Student: The surface this minibinder is modelled to cover is a patch of loops and helix, much of it near the C-terminus of a bacterial DUF59 domain-containing protein.

The target is: MPSEHEHRDYFDFGGEPPPPETPDVERPEGEDDPALLEPVLEALRTVRDPEIPVNIVELGLIYELVAKKGGIVFVEMTLTTPACPVAQSMPGEVEKAALTVPGVNEVRVKLVWTPPWDRDRMTEEAKLELGLL

The starting binder is: SLMEDLLEALAEIEDDEELKNRMRDIIERYGEEELLERVVRQAEKYAENPNQMRFLMRLFPGIEDVERVERFIEMLKELVVEFKAKAEARRRSQ

Modelled complex:
Amino acid sequence: MPSEHEHRDYFDFGGEPPPPETPDVERPEGEDDPALLEPVLEALRTVRDPEIPVNIVELGLIYELVAKKGGIVFVEMTLTTPACPVAQSMPGEVEKAALTVPGVNEVRVKLVWTPPWDRDRMTEEAKLELGLL
Amino acid sequence: SLMEDLLEALAEIEDDEELKNRMRDIIERYGEEELLERVVRQAEKYAENPNQMRFLMRLFPGIEDVERVERFIEMLKELVVEFKAKAEARRRSQ
Repeated sequence: MPSEHEHRDYFDFGGEPPPPETPDVERPEGEDDPALLEPVLEALRTVRDPEIPVNIVELGLIYELVAKKGGIVFVEMTLTTPACPVAQSMPGEVEKAALTVPGVNEVRVKLVWTPPWDRDRMTEEAKLELGLL
Repeated sequence: SLMEDLLEALAEIEDDEELKNRMRDIIERYGEEELLERVVRQAEKYAENPNQMRFLMRLFPGIEDVERVERFIEMLKELVVEFKAKAEARRRSQ
């Protein structure tokens, strides 16, 4: 059995528990290609949360970004709510955005729920835009 | 920040009179009219957008429903008017 990690900030909209972490998305191996990181990050800034008018990078939804020679990009991310209906569509939006970057040939998106997202993960810019600074 | 302190009070205090008194104390500590006006506008935006309202309740889990937020906005507007009146009276007495 997977471990039970109950977090107090976990939300349940309809009695359905969120899925556990998604371990079937594998981190790429090989030599890093750091030149791809900034262009990919900029592409990810075009992706907005459907409920919040702030891009997912500024919201702090990207936990890890890895780029490898050969154009393989790995994105570890979360969502603001584990029970969000967009859980199925957001990884696709991220993949689509990252694939617009020249030199990117494959994008792997891992959706995780631990650690849970919280508002302190937002950048100062996002907090300012939301009126929390 | 001003908004975060106000929203934390909303999340923690169930009694409207106690909440309003706490909000008044918070507003007097920050003491900036332009900042207060920005906070009012942002709070109104949250109330106008159901998606942002749900996001707000996630950010501050003690905020239980839209009606609480609407009453909070009304209290906030009243307190900003009070603050402006006090600031005007102080300028005229000096």

How do they fit together?

Tutor: The starting design has no reliable placement, so its contacts are unknown. All structures and binding changes here are computational predictions, not observations. Each round edits the best design so far, the incumbent, and is judged against it.

Student: What does N51H, in the binder's fourth helix, do?

Tutor: Predicted affinity is about the same, so the incumbent stays. The binder's placement remains uncertain.

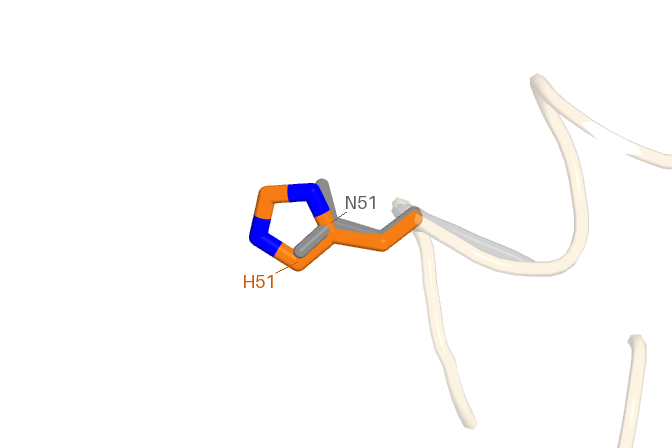
N51H, with the old binder overlaid on the new pose, shows the old side chain in gray and the new in orange; target residues, blue in close-ups, are too distant to draw. Throughout, dashed lines are the polar contacts of just the one model drawn; only those that persist from model to model count as bonds in the text.

Student: And M3F, in the first helix?

Tutor: The calculation has no real preference, and M3 is retained. The phenylalanine rests against target G131 and L132, but that contact brings no evident advantage.

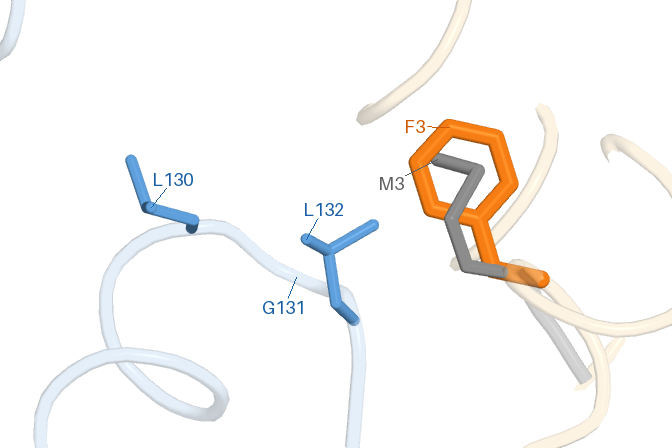
M3F is shown with target L130, G131 and L132.

Student: R58K keeps a positive charge in the fourth helix. What happens?

Tutor: The design is about as likely to bind, by the model, and is not adopted. There is still no dependable pose to interpret.

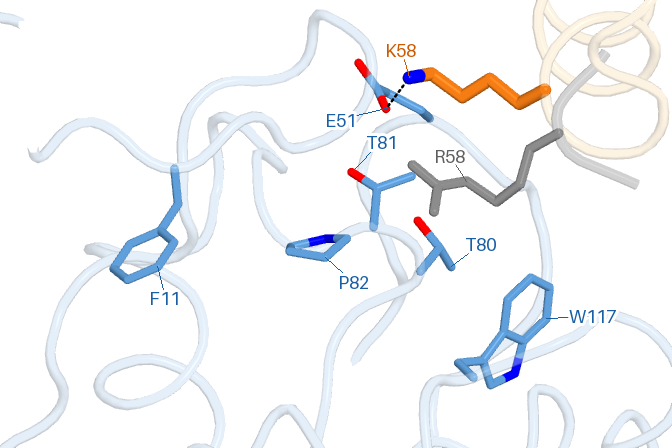
R58K appears with target residues including E51, T80, T81 and W117.

Student: What about its neighbor, with L59D?

Tutor: That is a predicted loss, so leucine stays. A charge may be unwelcome in place of a hydrophobic side chain, though no reliable contacts confirm this.

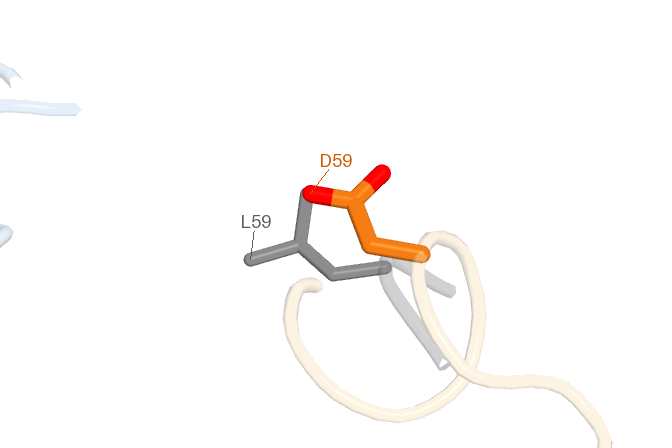
L59D is shown with the old binder overlaid on the new pose and no target residue near enough to draw.

Student: How does F60Q, in the loop after that helix, fare?

Tutor: It is disfavored by the calculation and dropped. The pose is unresolved, but trading an aromatic ring for a polar amide may remove useful packing.

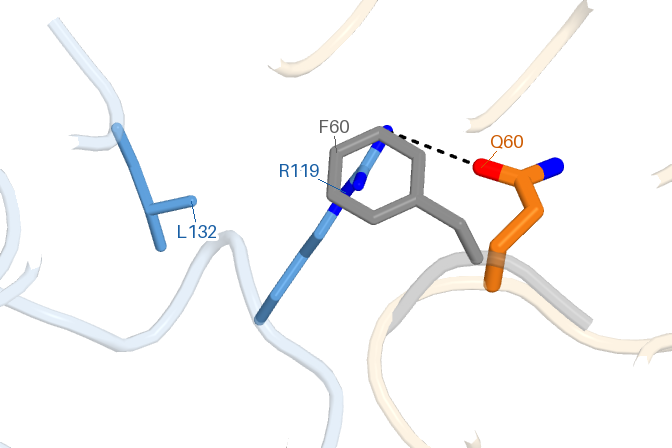
F60Q is drawn with target R119 and L132.

Student: Suppose R58Y puts a ring in place of the charge.

Tutor: Predicted affinity hardly moves, and the incumbent stands. Tyrosine, like lysine, leaves the placement unsettled.

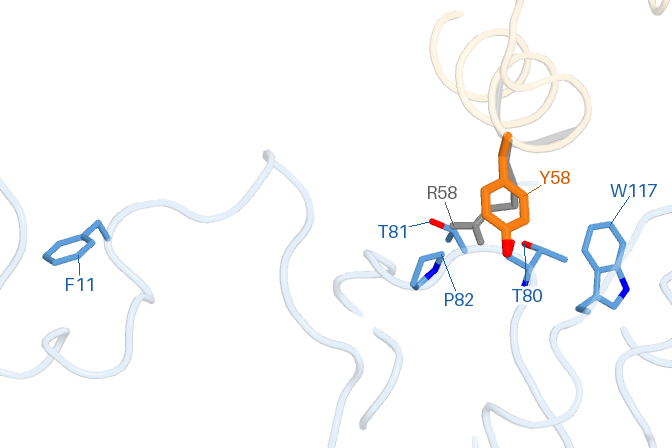
R58Y appears with target F11, T80, T81, P82 and W117.

Student: E8R reverses a charge in the first helix. Does that matter?

Tutor: There is no appreciable predicted gain or loss, so E8 remains. No trustworthy contacts can be assigned to the arginine.

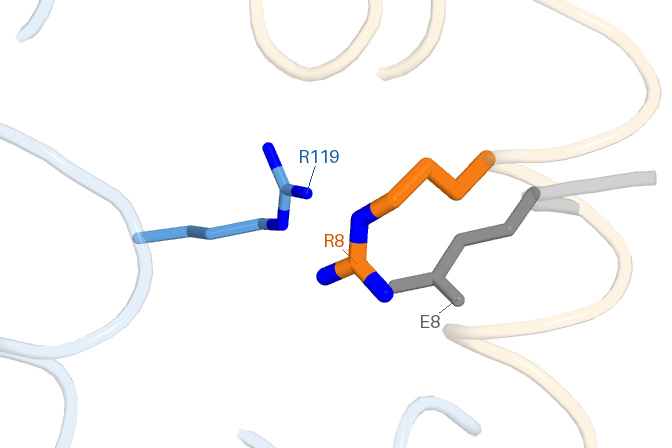
E8R is shown with target R119.

Student: What about F60M, which keeps that loop position hydrophobic?

Tutor: The design is less likely to bind, by the model, and is set aside. Its pose is uncertain too, but the glutamine and methionine results together suggest that the ring matters beyond being greasy.

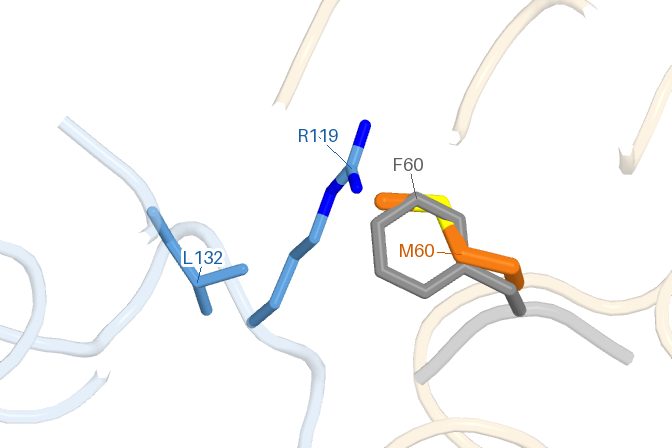
F60M is drawn with target R119 and L132.

Student: L59I changes only the branching of a side chain. What follows?

Tutor: Predicted affinity increases, making this the incumbent. There is now a credible pose, with binder I59 lying against target W117 and R119 and making a backbone hydrogen bond to R119. Leucine has the same backbone, so the likely advantage is shape: branching nearer the main chain may fit this surface better.

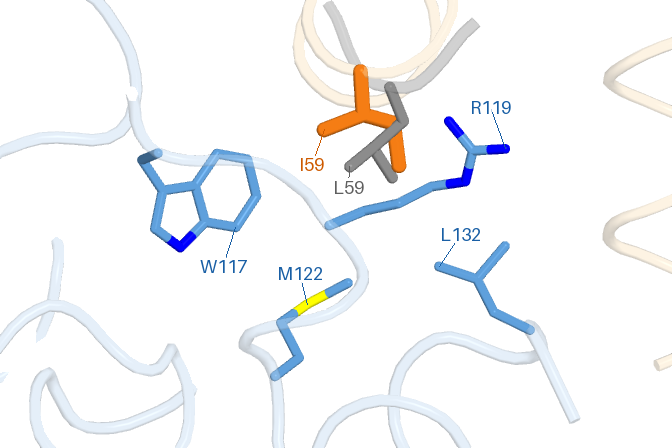
L59I appears with target W117, R119, M122 and L132.

Student: With I59 in place, what does R58I do?

Tutor: In the incumbent, binder R58 forms a salt bridge with target E51, hydrogen-bonds to T80 and touches T81. Replacing it gives a large predicted gain, and the edit is carried forward.

I58 packs against target E51. Elsewhere, binder Y46 gains a hydrogen bond to the backbone of target G131, binder F55 meets target P53, and binder I59 exchanges target W117 for L132. A compact hydrophobic residue may let the helix settle into a better overall fit. Lysine and tyrosine offer no such benefit, although those rounds have leucine at position 59.

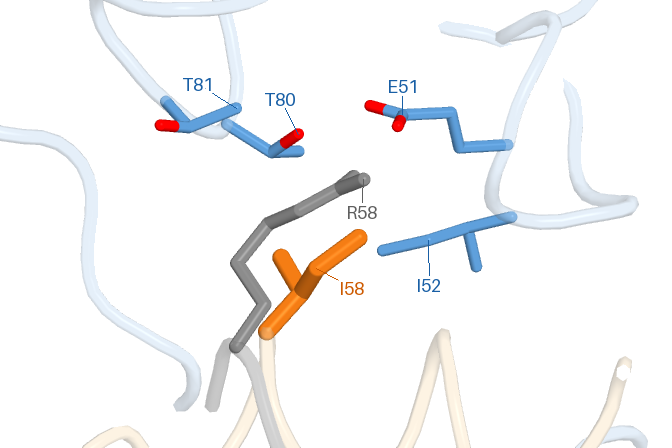
R58I is shown with target E51, I52, T80 and T81.

Student: What if I59F enlarges the residue beside it?

Tutor: Binder I59 now nestles among target I52, R119, M122 and L132. The edit is predicted to destabilize the complex greatly and is rejected. The binder no longer has a reliable pose, perhaps because the rigid ring is too bulky for that space.

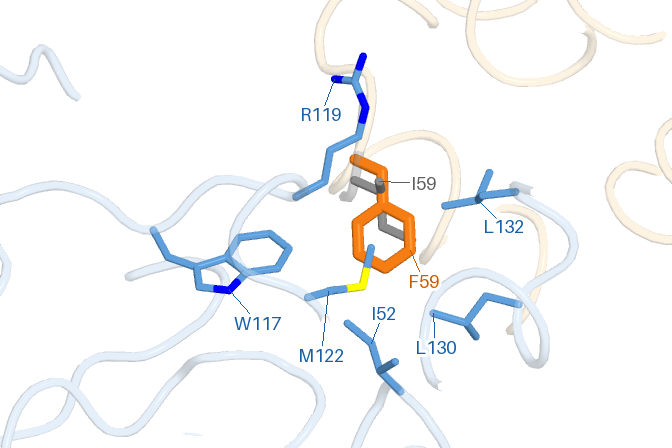
I59F appears with target I52, W117, R119, M122, L130 and L132.

Student: And a small polar residue there, I59S?

Tutor: Starting from those same isoleucine contacts, predicted affinity decreases sharply, so I59 stays. Serine touches target R119 and makes a backbone hydrogen bond to it, but loses I52, M122 and L132. Binder F55 shifts from target P53 to M122, binder I58 leaves target E51, and binder E4 gains a salt bridge with target R119. That new pairing apparently cannot replace the hydrophobic packing.

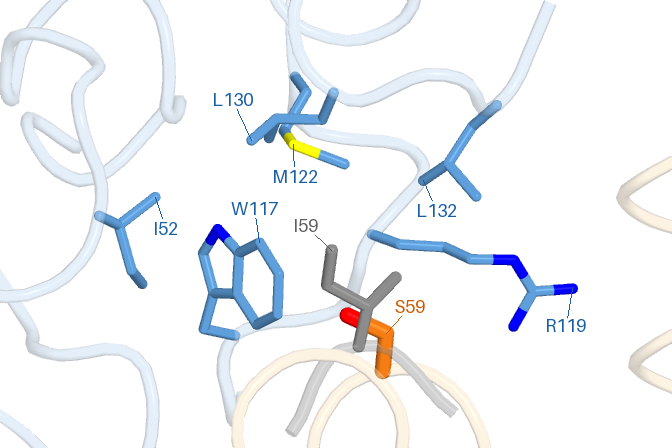
I59S is drawn with target I52, W117, R119, M122, L130 and L132.

Student: E4Q removes a charge from the first helix. How does that go?

Tutor: Binder E4 contacts target K127 and L132, forming a salt bridge with K127 while lying near the like-charged D120. The calculation strongly disfavors the edit, and glutamate is kept. Glutamine makes only a hydrogen bond to K127, suggesting that the salt bridge and packing outweigh any repulsion from D120.

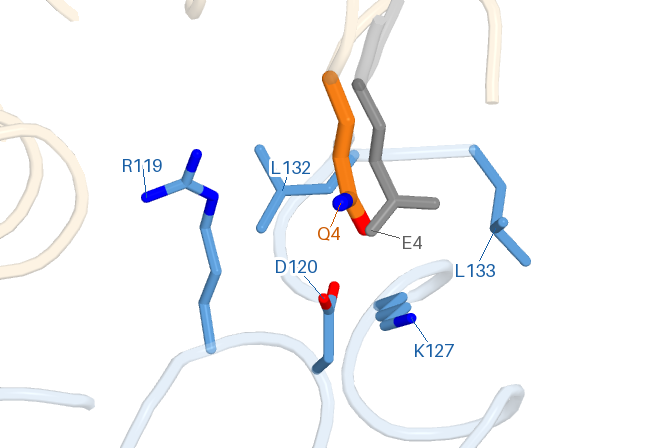
E4Q is shown with target R119, D120, K127, L132 and L133.

Student: What does adding a hydroxyl through F60Y do?

Tutor: Binder F60 leans on target R119 and L132. The edit is predicted to stabilize the complex and joins the incumbent. Y60 keeps only the R119 contact, binder I59 also loses target L132, and binder E4 is no longer close to target D120. Tyrosine preserves the ring that glutamine and methionine lack, and reduced repulsion may help, but the contacts do not clearly explain the gain.

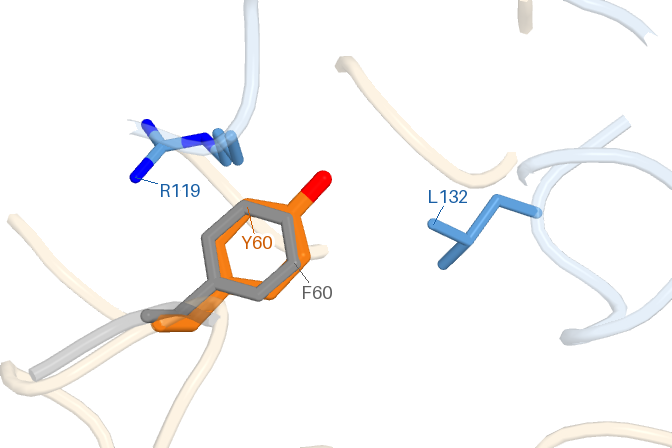
F60Y appears with target R119 and L132.

Student: What about R38V, in the third helix?

Tutor: Binder R38 has no persistent contact with the target. Predicted affinity decreases with the edit, so arginine remains. Valine has no lasting contact either, but other binder residues rearrange. Q42 loses target G131, and Y46 loses its hydrogen bonds to the backbones of target L130 and G131. Instead, binder R41 and Q52 bond to the backbones of target L133 and L130, respectively, and binder K45 touches target G131. The effect seems indirect, possibly because valine suits helices poorly.

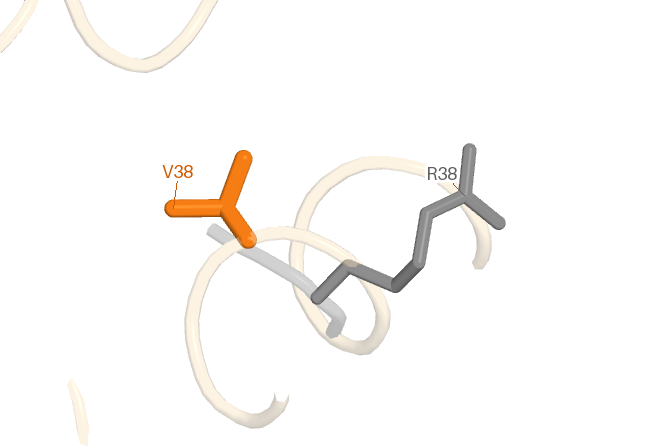
R38V is shown with no target residue near enough to draw.

Student: I59V keeps the branching but removes a carbon. What results?

Tutor: In this incumbent, I59 sits against target R119 and M122, with a backbone hydrogen bond to R119. The edit brings a predicted loss and is not kept. Valine preserves both interactions with R119 but misses M122, while binder F55 loses target P53. It is probably a little too short.

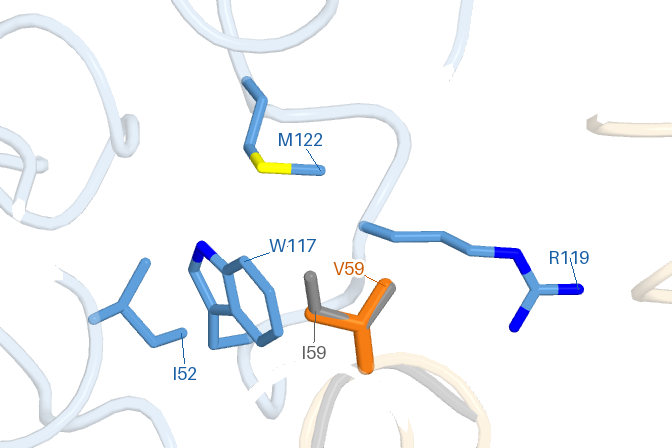
I59V, with the old binder overlaid on the new pose, appears with target I52, W117, R119 and M122.

Student: Which design is best overall?

Tutor: The one carrying L59I, R58I and F60Y. By the model, it is far more likely to bind than the start, and its interface is confidently predicted.

Its sequence is: SLMEDLLEALAEIEDDEELKNRMRDIIERYGEEELLERVVRQAEKYAENPNQMRFLMIIYPGIEDVERVERFIEMLKELVVEFKAKAEARRRSQ

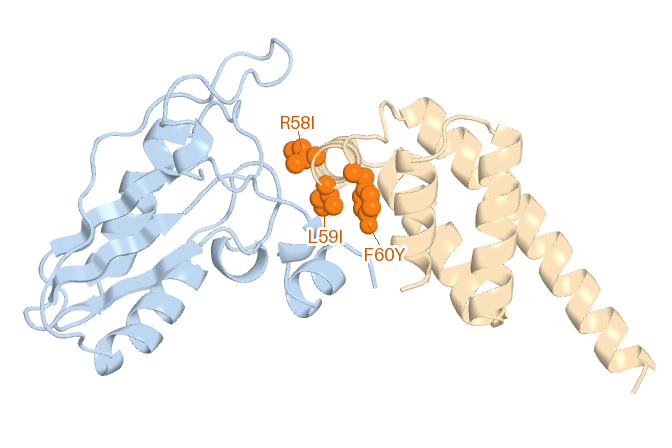
The whole final complex shows the target in pale blue and the binder in pale orange, with side chains that differ from the start as orange spheres.

Student: So what does this target want from a binder?

Tutor: The predictions favor a closely fitted hydrophobic patch around the end of the binder's fourth helix: isoleucine at 59 against target R119 and M122, isoleucine at 58 against target E51, and an aromatic ring at 60, preferably tyrosine, against target R119. They also favor glutamate at binder position 4, paired with target K127.

Other modelled contacts surround these, though no round establishes their individual worth. Binder F55 covers target I52, P53 and L130, while binder R54 and E8 form salt bridges with target E51 and R119, respectively. Binder S1, M3, Q42 and Y46 hold the target's C-terminal end, L130 to L133.

The predictions argue against neutralizing binder E4, removing the ring at 60 or putting valine at 38. Position 59 looks especially selective, with isoleucine favored over smaller, bulkier, polar or differently branched side chains.